# A nanobody against the Celiavirus minor tail protein

The starting design was a nanobody that sat against the minor tail protein of Celiavirus, or possibly one domain of it, mainly through CDR2 and CDR3.

Target: MSTIPYRLYNGTVNTGGPYVYWSGPAGMRVRLTHLVCCNTDTSPITLRIVVAGSSPLVIVPDVEIPASGIFTLDTPIDLGVEADLAWSASDTGLHLYLSGVISDS

Starting nanobody: QVQLQESGGGLVQPGGSLRLSCAASGSSISRYLMGWYRQPPGKQREWVATIYTGGLIEYADSVKGRFAISRDNAKNTVYLQMNDLKPEDTAVYYCNANRYRDRSWGQGTQVTVSS

Predicted structure:
């Protein structure tokens, strides 16, 4: 079993309702180790992230990020194999960085 | 690719009810995040409701308590039960199936709420 660094996502966060923007590669286990979300706007913006699957779980529950603020999650989350991440923001201006490790399942 | 066809729209009085259906073909919806969106006349399309693959449900604030989304994976169909309808609910309603890089929209069904 080899475990290597893996970038899940770097990009902006879309507004509106939740939508799947990341899915784990087939046959690979993914562990989310770092989440950083920067609010580049002048007003607070909320962020919501859900692990979508047979037993969906909210991992970021409409967290309000202050203007120019940074939200981080540094407790690892095992996503398993072929997990989907869905997310949404209350407004434009969030930049999201998801990092972790990937291994054979 | 999943292909989607909405049905069940129509004209209804304020306070009335409608049930929309979204029949899917080409792939099973069991692995998709399914949603309903609507486009009111002269406005941008807006999110209404989402049901996740595992059954977690989320609603836009404007419809909470009045609308109910459900899915039947065996019939490959998603529903939107709309109760206590108001004129501002008038829109074309669209069904959406979403997975990373695999997104499909239906052609829409018109809902009109007026006296």
């Amino acid at each position: 079993m080899s475990t290597i660094p893996y970038r899940l996502y770097n990009g902006t966060v879309n507004t509106g309702g939740p939508y799947v923007y990341w899915s784990g590669p087939a046959g690979m286990r993914v562990r989310l180790t770092h989440l950083v979300c920067c609010n580049t706007d002048t007003s607070p913006i909320t962020l919501r992230i859900v692990v979508a699957g047979s037993s969906p779980l909210v991992i970021v529950p409409d967290v309000e990020i202050p203007a120019s603020g940074i939200f981080t999650l540094d407790t690892p989350i095992d996503l398993g194999v072929e997990a989907d991440l869905a997310w949404s923001a209350s407004d434009t201006g969030l930049h999201l960085y998801l990092s972790g490790v990937i291994s054979d399942s | 690719q999943v292909q989607l066809q909405e049905s069940g729209g129509g004209l209804v009085q304020p306070g009335g009810s409608l049930r929309l259906s979204c029949a899917a073909s080409g792939s099973s919806i069991s692995r998709y995040l399914m949603g309903w969106y609507r486009q009111p006349p002269g406005k941008q399309r807006e999110w209404v409701a989402t049901i996740y693959t595992g059954g977690l449900i989320e609603y836009a604030d404007s419809v909470k308590g009045r609308f109910a989304i459900s899915r039947d994976n065996a019939k490959n169909t998603v529903y939107l039960q709309m109760n206590d309808l108001k004129p501002e609910d008038t829109a074309v309603y669209y069904c959406n199936a979403n997975r990373y890089r695999d997104r499909s929209w239906g052609q829409g069904t018109q809902v009109t709420v007026s006296s």

Numbering runs sequentially along each chain, not by an antibody scheme. None of these nanobodies was made or assayed, so all structures and effects on binding are predictions.

The binder's framework residue W47, with L33 of CDR1 and T50 of CDR2, covered the target's loop from G17 to V20. The rest of the CDR2 contacts lay around the target's R48 to P56, while CDR3 followed its Y19 to S23. This design was the first lead, and each trial was built on and compared with the current lead.

## The CDR2 patch and the target's Y19 and V20

Trial 1 swapped Y to I at position 52 and L to E at position 56, both in CDR2, and was predicted to be very harmful. The binder's Y52 had rested on the target's P18, V50, A52 and P56, and its L56 on V50 and P56. The variant had no reliable placement. Removing a ring and adding a charge plausibly spoiled the fit to this nonpolar patch.

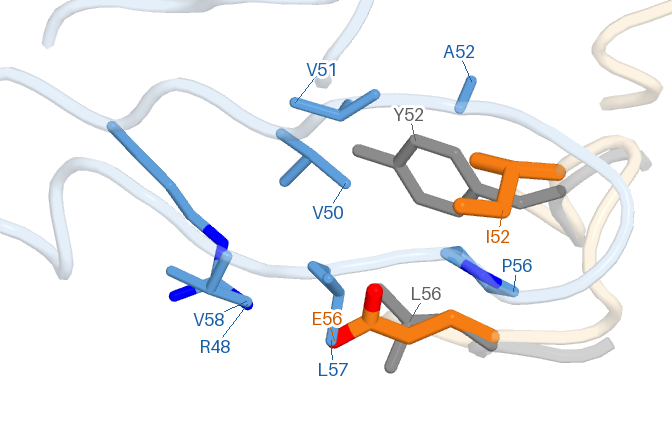
Y to I at position 52 and L to E at position 56, overlaid on the earlier pose near the target's V50, A52 and P56, with old side chains gray, new ones orange and target residues blue. The close-ups each come from a single predicted structure, whose polar contacts are dashed; the description keeps to bonds found in a majority of the models.

Trial 2, G to R at position 54 in CDR2 and R to N at position 103 in CDR3, was expected to reduce affinity. The glycine had shared a backbone hydrogen bond with the target's G53. The original arginine had lain against the target's Y19 and bonded to the V20 backbone. No trustworthy pose emerged, but crowding at 54 or lost reach at 103 could have contributed.

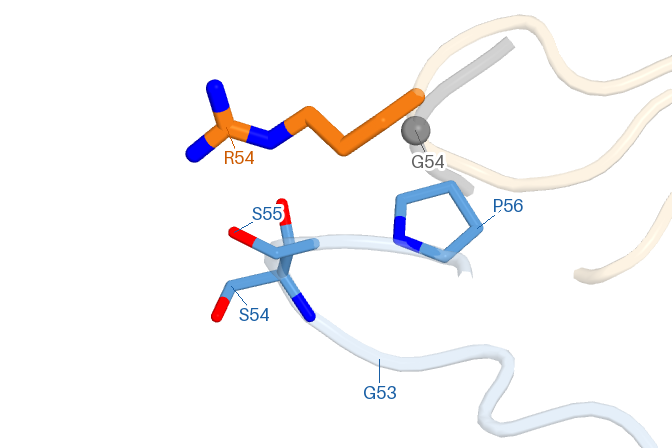
G to R at position 54, beside the target's G53 to P56.

In trial 3, L to P at position 33 in CDR1 came with N to K at position 98 in CDR3, and the pair was predicted to be strongly harmful. Both original residues had touched the target's V20, and the asparagine had also met Y19 and bonded to the V20 backbone. The new complex was uncertain. Proline restricts the backbone, and lysine cannot reproduce a short amide's geometry.

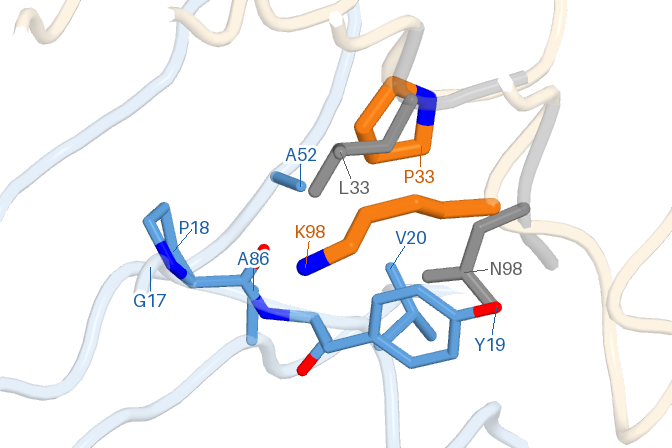
L to P at position 33 and N to K at position 98, overlaid on the earlier pose near the target's P18, Y19 and V20.

## Positions 52 and 100 and their neighbors

Trial 4 combined Y to T at position 52 with Y to P at position 100 in CDR3, and was expected to reduce affinity sharply. The binder's Y100 had lain along the target's Y21, W22 and S23. Both loops gave up a broad aromatic contact, which may explain why no dependable pose was found.

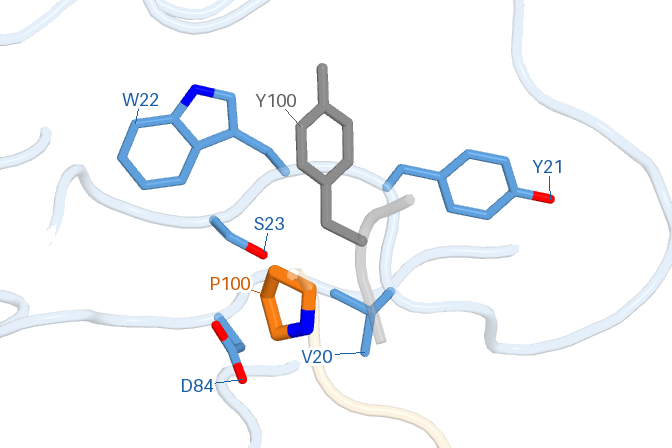
Y to P at position 100, near the target's Y21, W22 and S23.

Y to I at position 52 returned in trial 5, with E to A at position 58 in CDR2, and was predicted to be very harmful. Besides removing the ring from the nonpolar patch, this deleted the carboxylate that had formed a salt bridge with R48 on a target strand. The variant could not be placed with confidence.

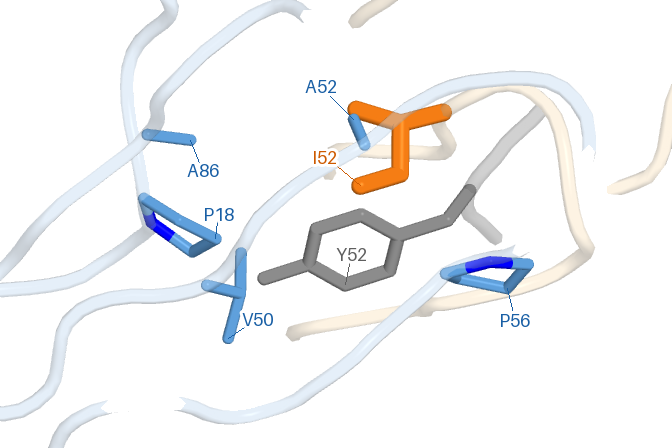
Y to I at position 52, among the target's P18, V50, A52 and P56.

Trial 6 swapped L to N at position 56 and N to I at position 98, and was expected to reduce affinity greatly. A polar amide replaced the leucine that had faced the target's V50 and P56, while a hydrocarbon replaced the amide beside its V20 backbone. Either mismatch could have mattered, though the pose was too uncertain to tell.

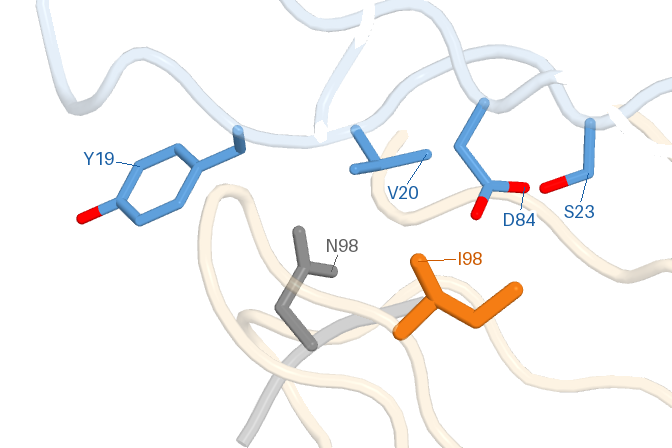
N to I at position 98, near the target's Y19 and V20.

For trial 7, Y to E at position 52 and Y to W at position 100 were predicted to be severely harmful. Glutamate offered a charge where the target's P18, V50, A52 and P56 had met a ring, and tryptophan added bulk where tyrosine had followed Y21 to S23. Without a credible pose, the tryptophan could not be judged separately.

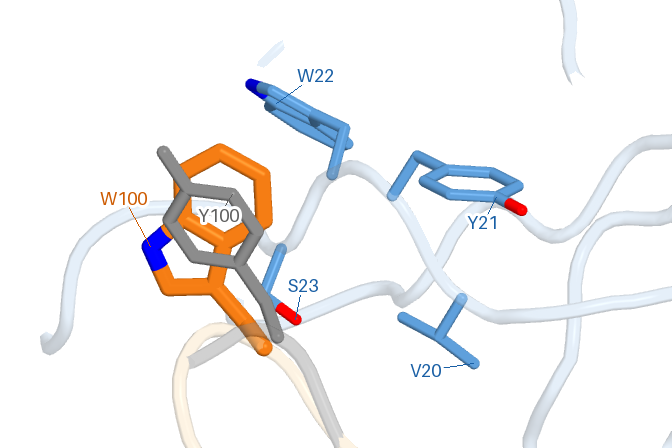
Y to W at position 100, overlaid on the earlier pose beside the target's V20 to S23.

Trial 8 paired L to F at position 56 with Y to H at position 100, and was expected to enhance affinity greatly. The binder's F56 lay on the target's S55 and P56, where leucine had met V50 and P56. H100 left the tyrosine's site for the target's E82 and D84, hydrogen bonding to D84 through both backbone and side chain. Histidine can donate a hydrogen bond and carry positive charge, so it plausibly suited this acidic spot.

CDR2 also shifted. The binder's Y52 traded the target's V50 for S55, its T53 gained a bond to the target's S54 backbone, and its G54 switched backbone partner from G53 to S54. In CDR1, L33 loosened from the target's V20. Neither swap could take sole credit, and both were carried forward in the new lead.

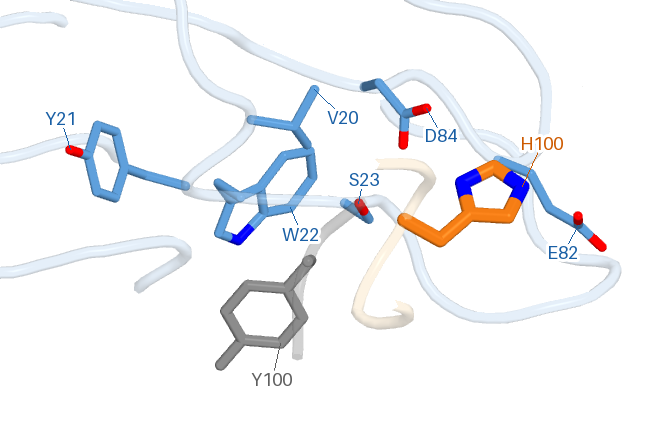
Y to H at position 100, with the target's Y21 to S23, E82 and D84.

Trial 9, Y to D at position 52 and T to S at position 53 in CDR2, was predicted to be very harmful. The tyrosine had covered the target's A52, S55 and P56, and the threonine had bonded to the G53 and S54 backbone. No reliable pose remained. Serine kept a hydroxyl, so replacing the ring with a short acid seemed the likelier cause.

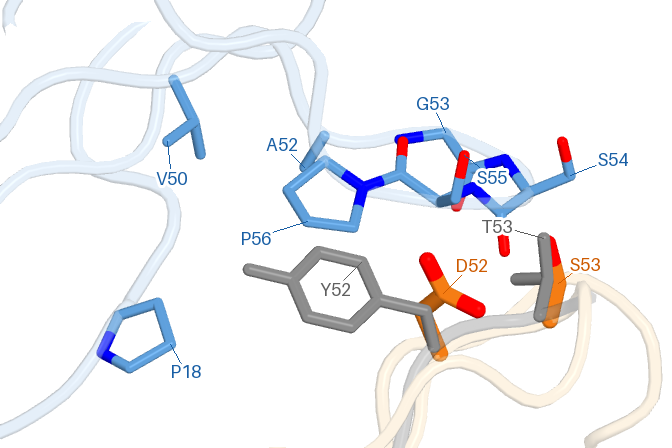
Y to D at position 52 and T to S at position 53, overlaid on the earlier pose near the target's A52 to P56.

## Around the target's G53 and S54 loop

Trial 10 swapped T to D at position 53 and F to Y at position 56, and was expected to reduce affinity sharply. Aspartate touched the target's G53 but lost threonine's hydrogen bonds, perhaps because a carboxylate cannot donate to backbone carbonyls. The binder's G54 also lost its bond to the target's S54, and its Y52 slid from S55 to V50. The new Y56 left the target's S55, kept P56 and bonded to R48.

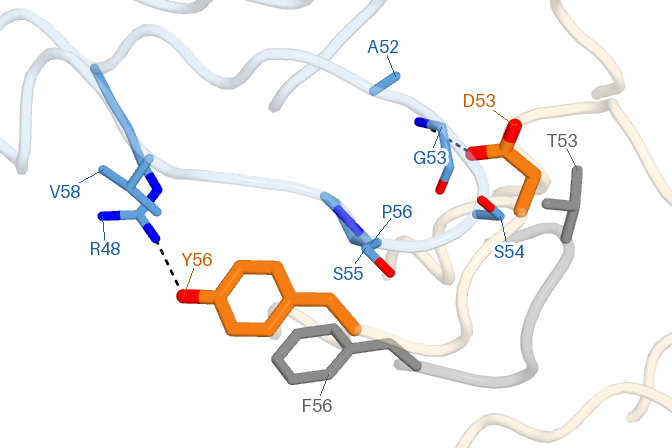
T to D at position 53 and F to Y at position 56, with the target's R48 and A52 to P56.

In trial 11, F to Y at position 56 with R to Q at position 103 was predicted to be harmful. Tyrosine kept phenylalanine's contacts with the target's S55 and P56. Glutamine stayed against the target's Y19 and bonded to it, but lacked arginine's bond to the V20 backbone. That lost bond, or the lost charge, may have been the cost.

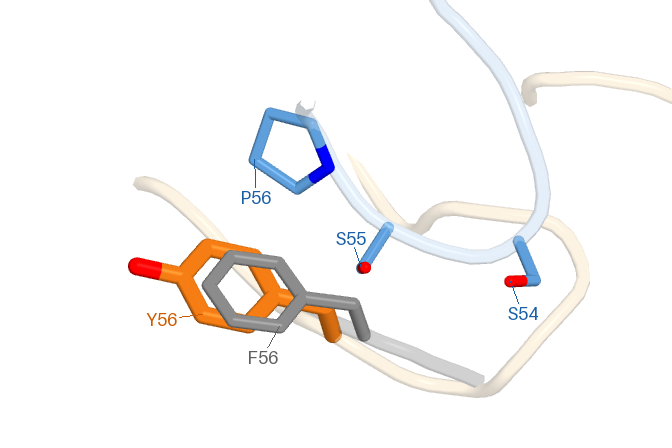
F to Y at position 56, beside the target's S54, S55 and P56.

T to I at position 53 joined F to Y at position 56 in trial 12, a combination predicted to be strongly harmful. The ring again stayed on the target's S55 and P56, but isoleucine only grazed G53 and S54. It branches like threonine without a hydroxyl, which suggested that hydrogen bonding mattered here.

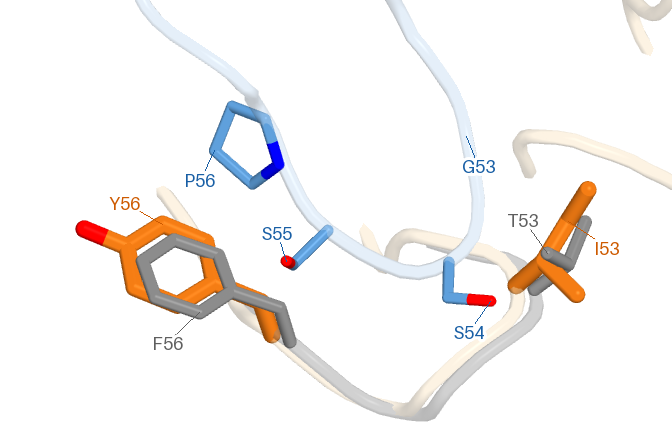
T to I at position 53 and F to Y at position 56, along the target's G53 to P56.

Trial 13 made the swaps Y to L at position 52 and R to K at position 103, and was expected to reduce affinity greatly. Leucine replaced the ring on the target's A52, S55 and P56, and lysine replaced the arginine at its Y19 and V20. The pose became unreliable, suggesting that keeping hydrophobicity and charge was not enough.

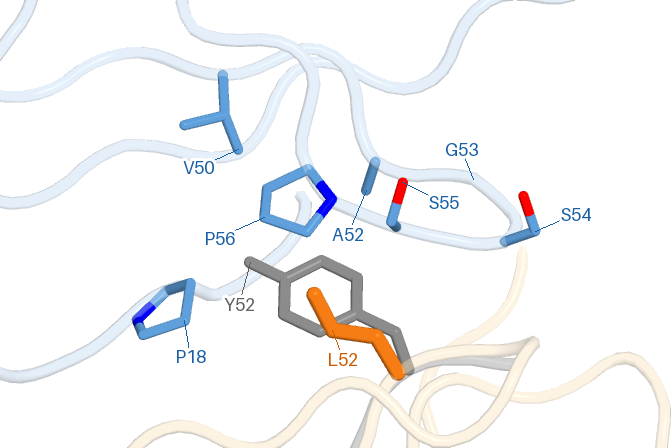
Y to L at position 52, overlaid on the earlier pose near the target's A52, S55 and P56.

Trial 14, T to H at position 53 and F to M at position 56, was predicted to be harmful. Histidine touched the target's A52 and G53 and kept the bond to G53, but not to S54. Methionine left the target's S55 to lie on V50, P56 and V58. The binder's Y52 moved from S55 to V50, its E58 settled against R48, and its H100 gained a bond to S23 while losing its backbone bond to D84. The added contacts apparently did not repay those lost.

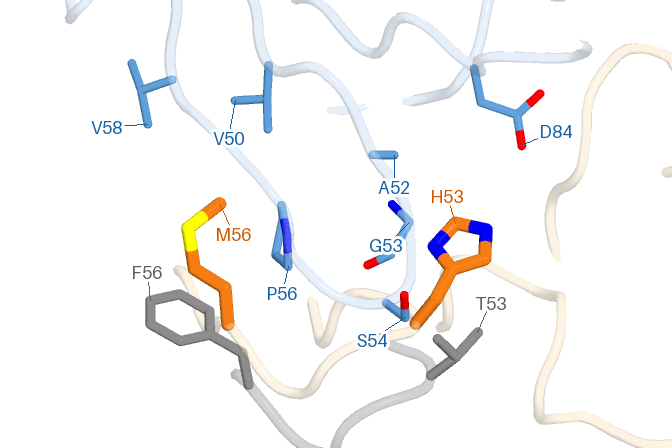
T to H at position 53 and F to M at position 56, with the target's V50, G53, S54, P56 and V58.

In trial 15, L to F at position 33 and G to Y at position 54 were expected to reduce affinity severely. The leucine had only brushed the target's P18 to V20, while the glycine had bonded to its S54 backbone. No convincing complex formed in the prediction. As with arginine earlier, a large side chain at 54 may have obstructed that close approach.

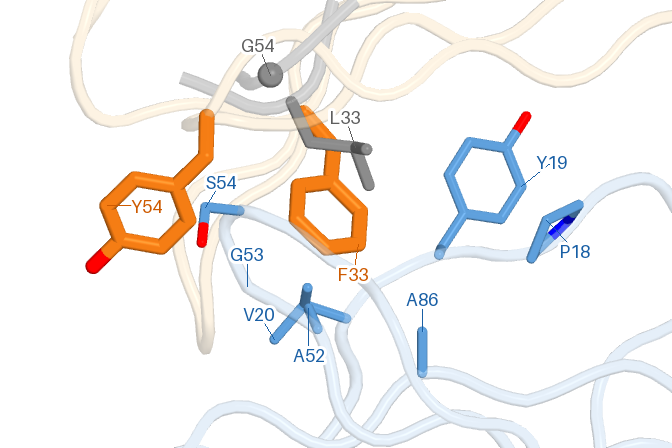
L to F at position 33 and G to Y at position 54, overlaid on the earlier pose near the target's P18 to V20 and A52 to S54.

Trial 16 combined T to S at position 53 with F to Y at position 56, and was predicted to be helpful. Serine kept the bonds to the target's G53 and S54 backbone, and tyrosine stayed on S55 and P56. Elsewhere, the binder's E58 reached the target's P18, while its H100 and R101 gained bonds to the backbone of E82 and G24, respectively. The unchanged local contacts did not explain the gain. Trials 10 and 12, however, differed from this variant only at position 53, so serine clearly outperformed aspartate and isoleucine. Both swaps entered the current lead.

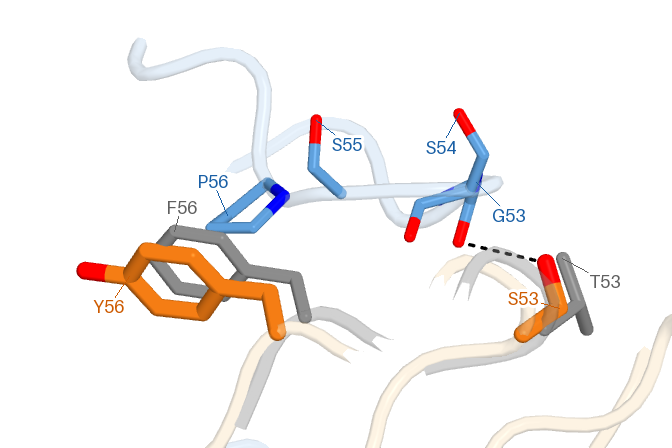
T to S at position 53 and F to Y at position 56, along the target's G53 to P56.

Trial 17 swapped S to L at position 53 and R to L at position 101 in CDR3, and was predicted to be very harmful. L53 touched the target's G53 and bonded to it through the backbone, but lost S54. Arginine had rested on the target's S23 and bonded to the S23 and G24 backbone, whereas L101 made no lasting contact. The binder's E58 also left the target's P18. Losing hydrogen-bonding side chains in both loops was the likely cause.

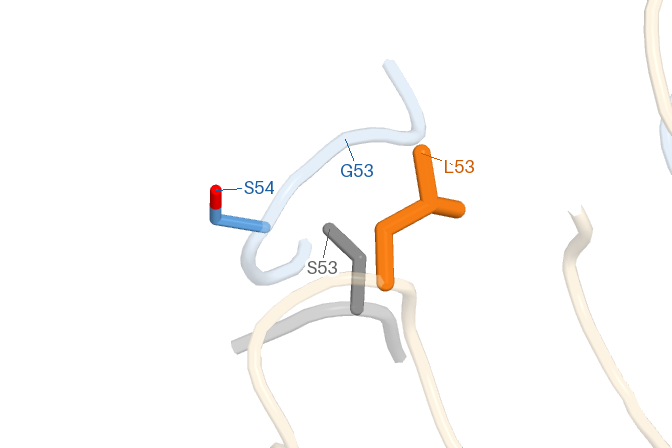
S to L at position 53, beside the target's G53 and S54.

## The whole interface

The best design came from trial 16. It carried T to S at position 53, L to Y at position 56 and Y to H at position 100, had a confidently modelled interface, and was predicted to bind far better than the start.

Final nanobody: QVQLQESGGGLVQPGGSLRLSCAASGSSISRYLMGWYRQPPGKQREWVATIYSGGYIEYADSVKGRFAISRDNAKNTVYLQMNDLKPEDTAVYYCNANRHRDRSWGQGTQVTVSS

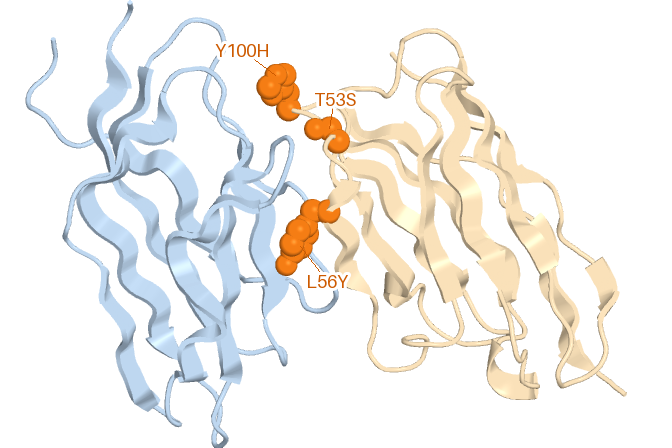
The final complex, with the target pale blue, the binder pale orange and side chains that differ from the start as orange spheres.

In CDR2, the predictions favored tyrosine at 52 over the target's P18, A52, S55 and P56, a small hydroxyl side chain at 53 for its loop backbone, glycine at 54, and an aromatic ring at 56. The binder's E58 paired with the target's R48, while its W47 and T50 covered P18.

In CDR3, they favored histidine at 100 beside the target's E82 and D84, with asparagine at 98 and arginines at 101 and 103 bonding to the target's backbone at V20, S23 and G24.

The changes to avoid were losing the ring at 52, putting an acid or a larger side chain at 53, adding bulk at 54, and replacing the CDR3 residues that bonded to the target's backbone. Because swaps always came in pairs, most of these predicted preferences remained inferences from patterns across trials.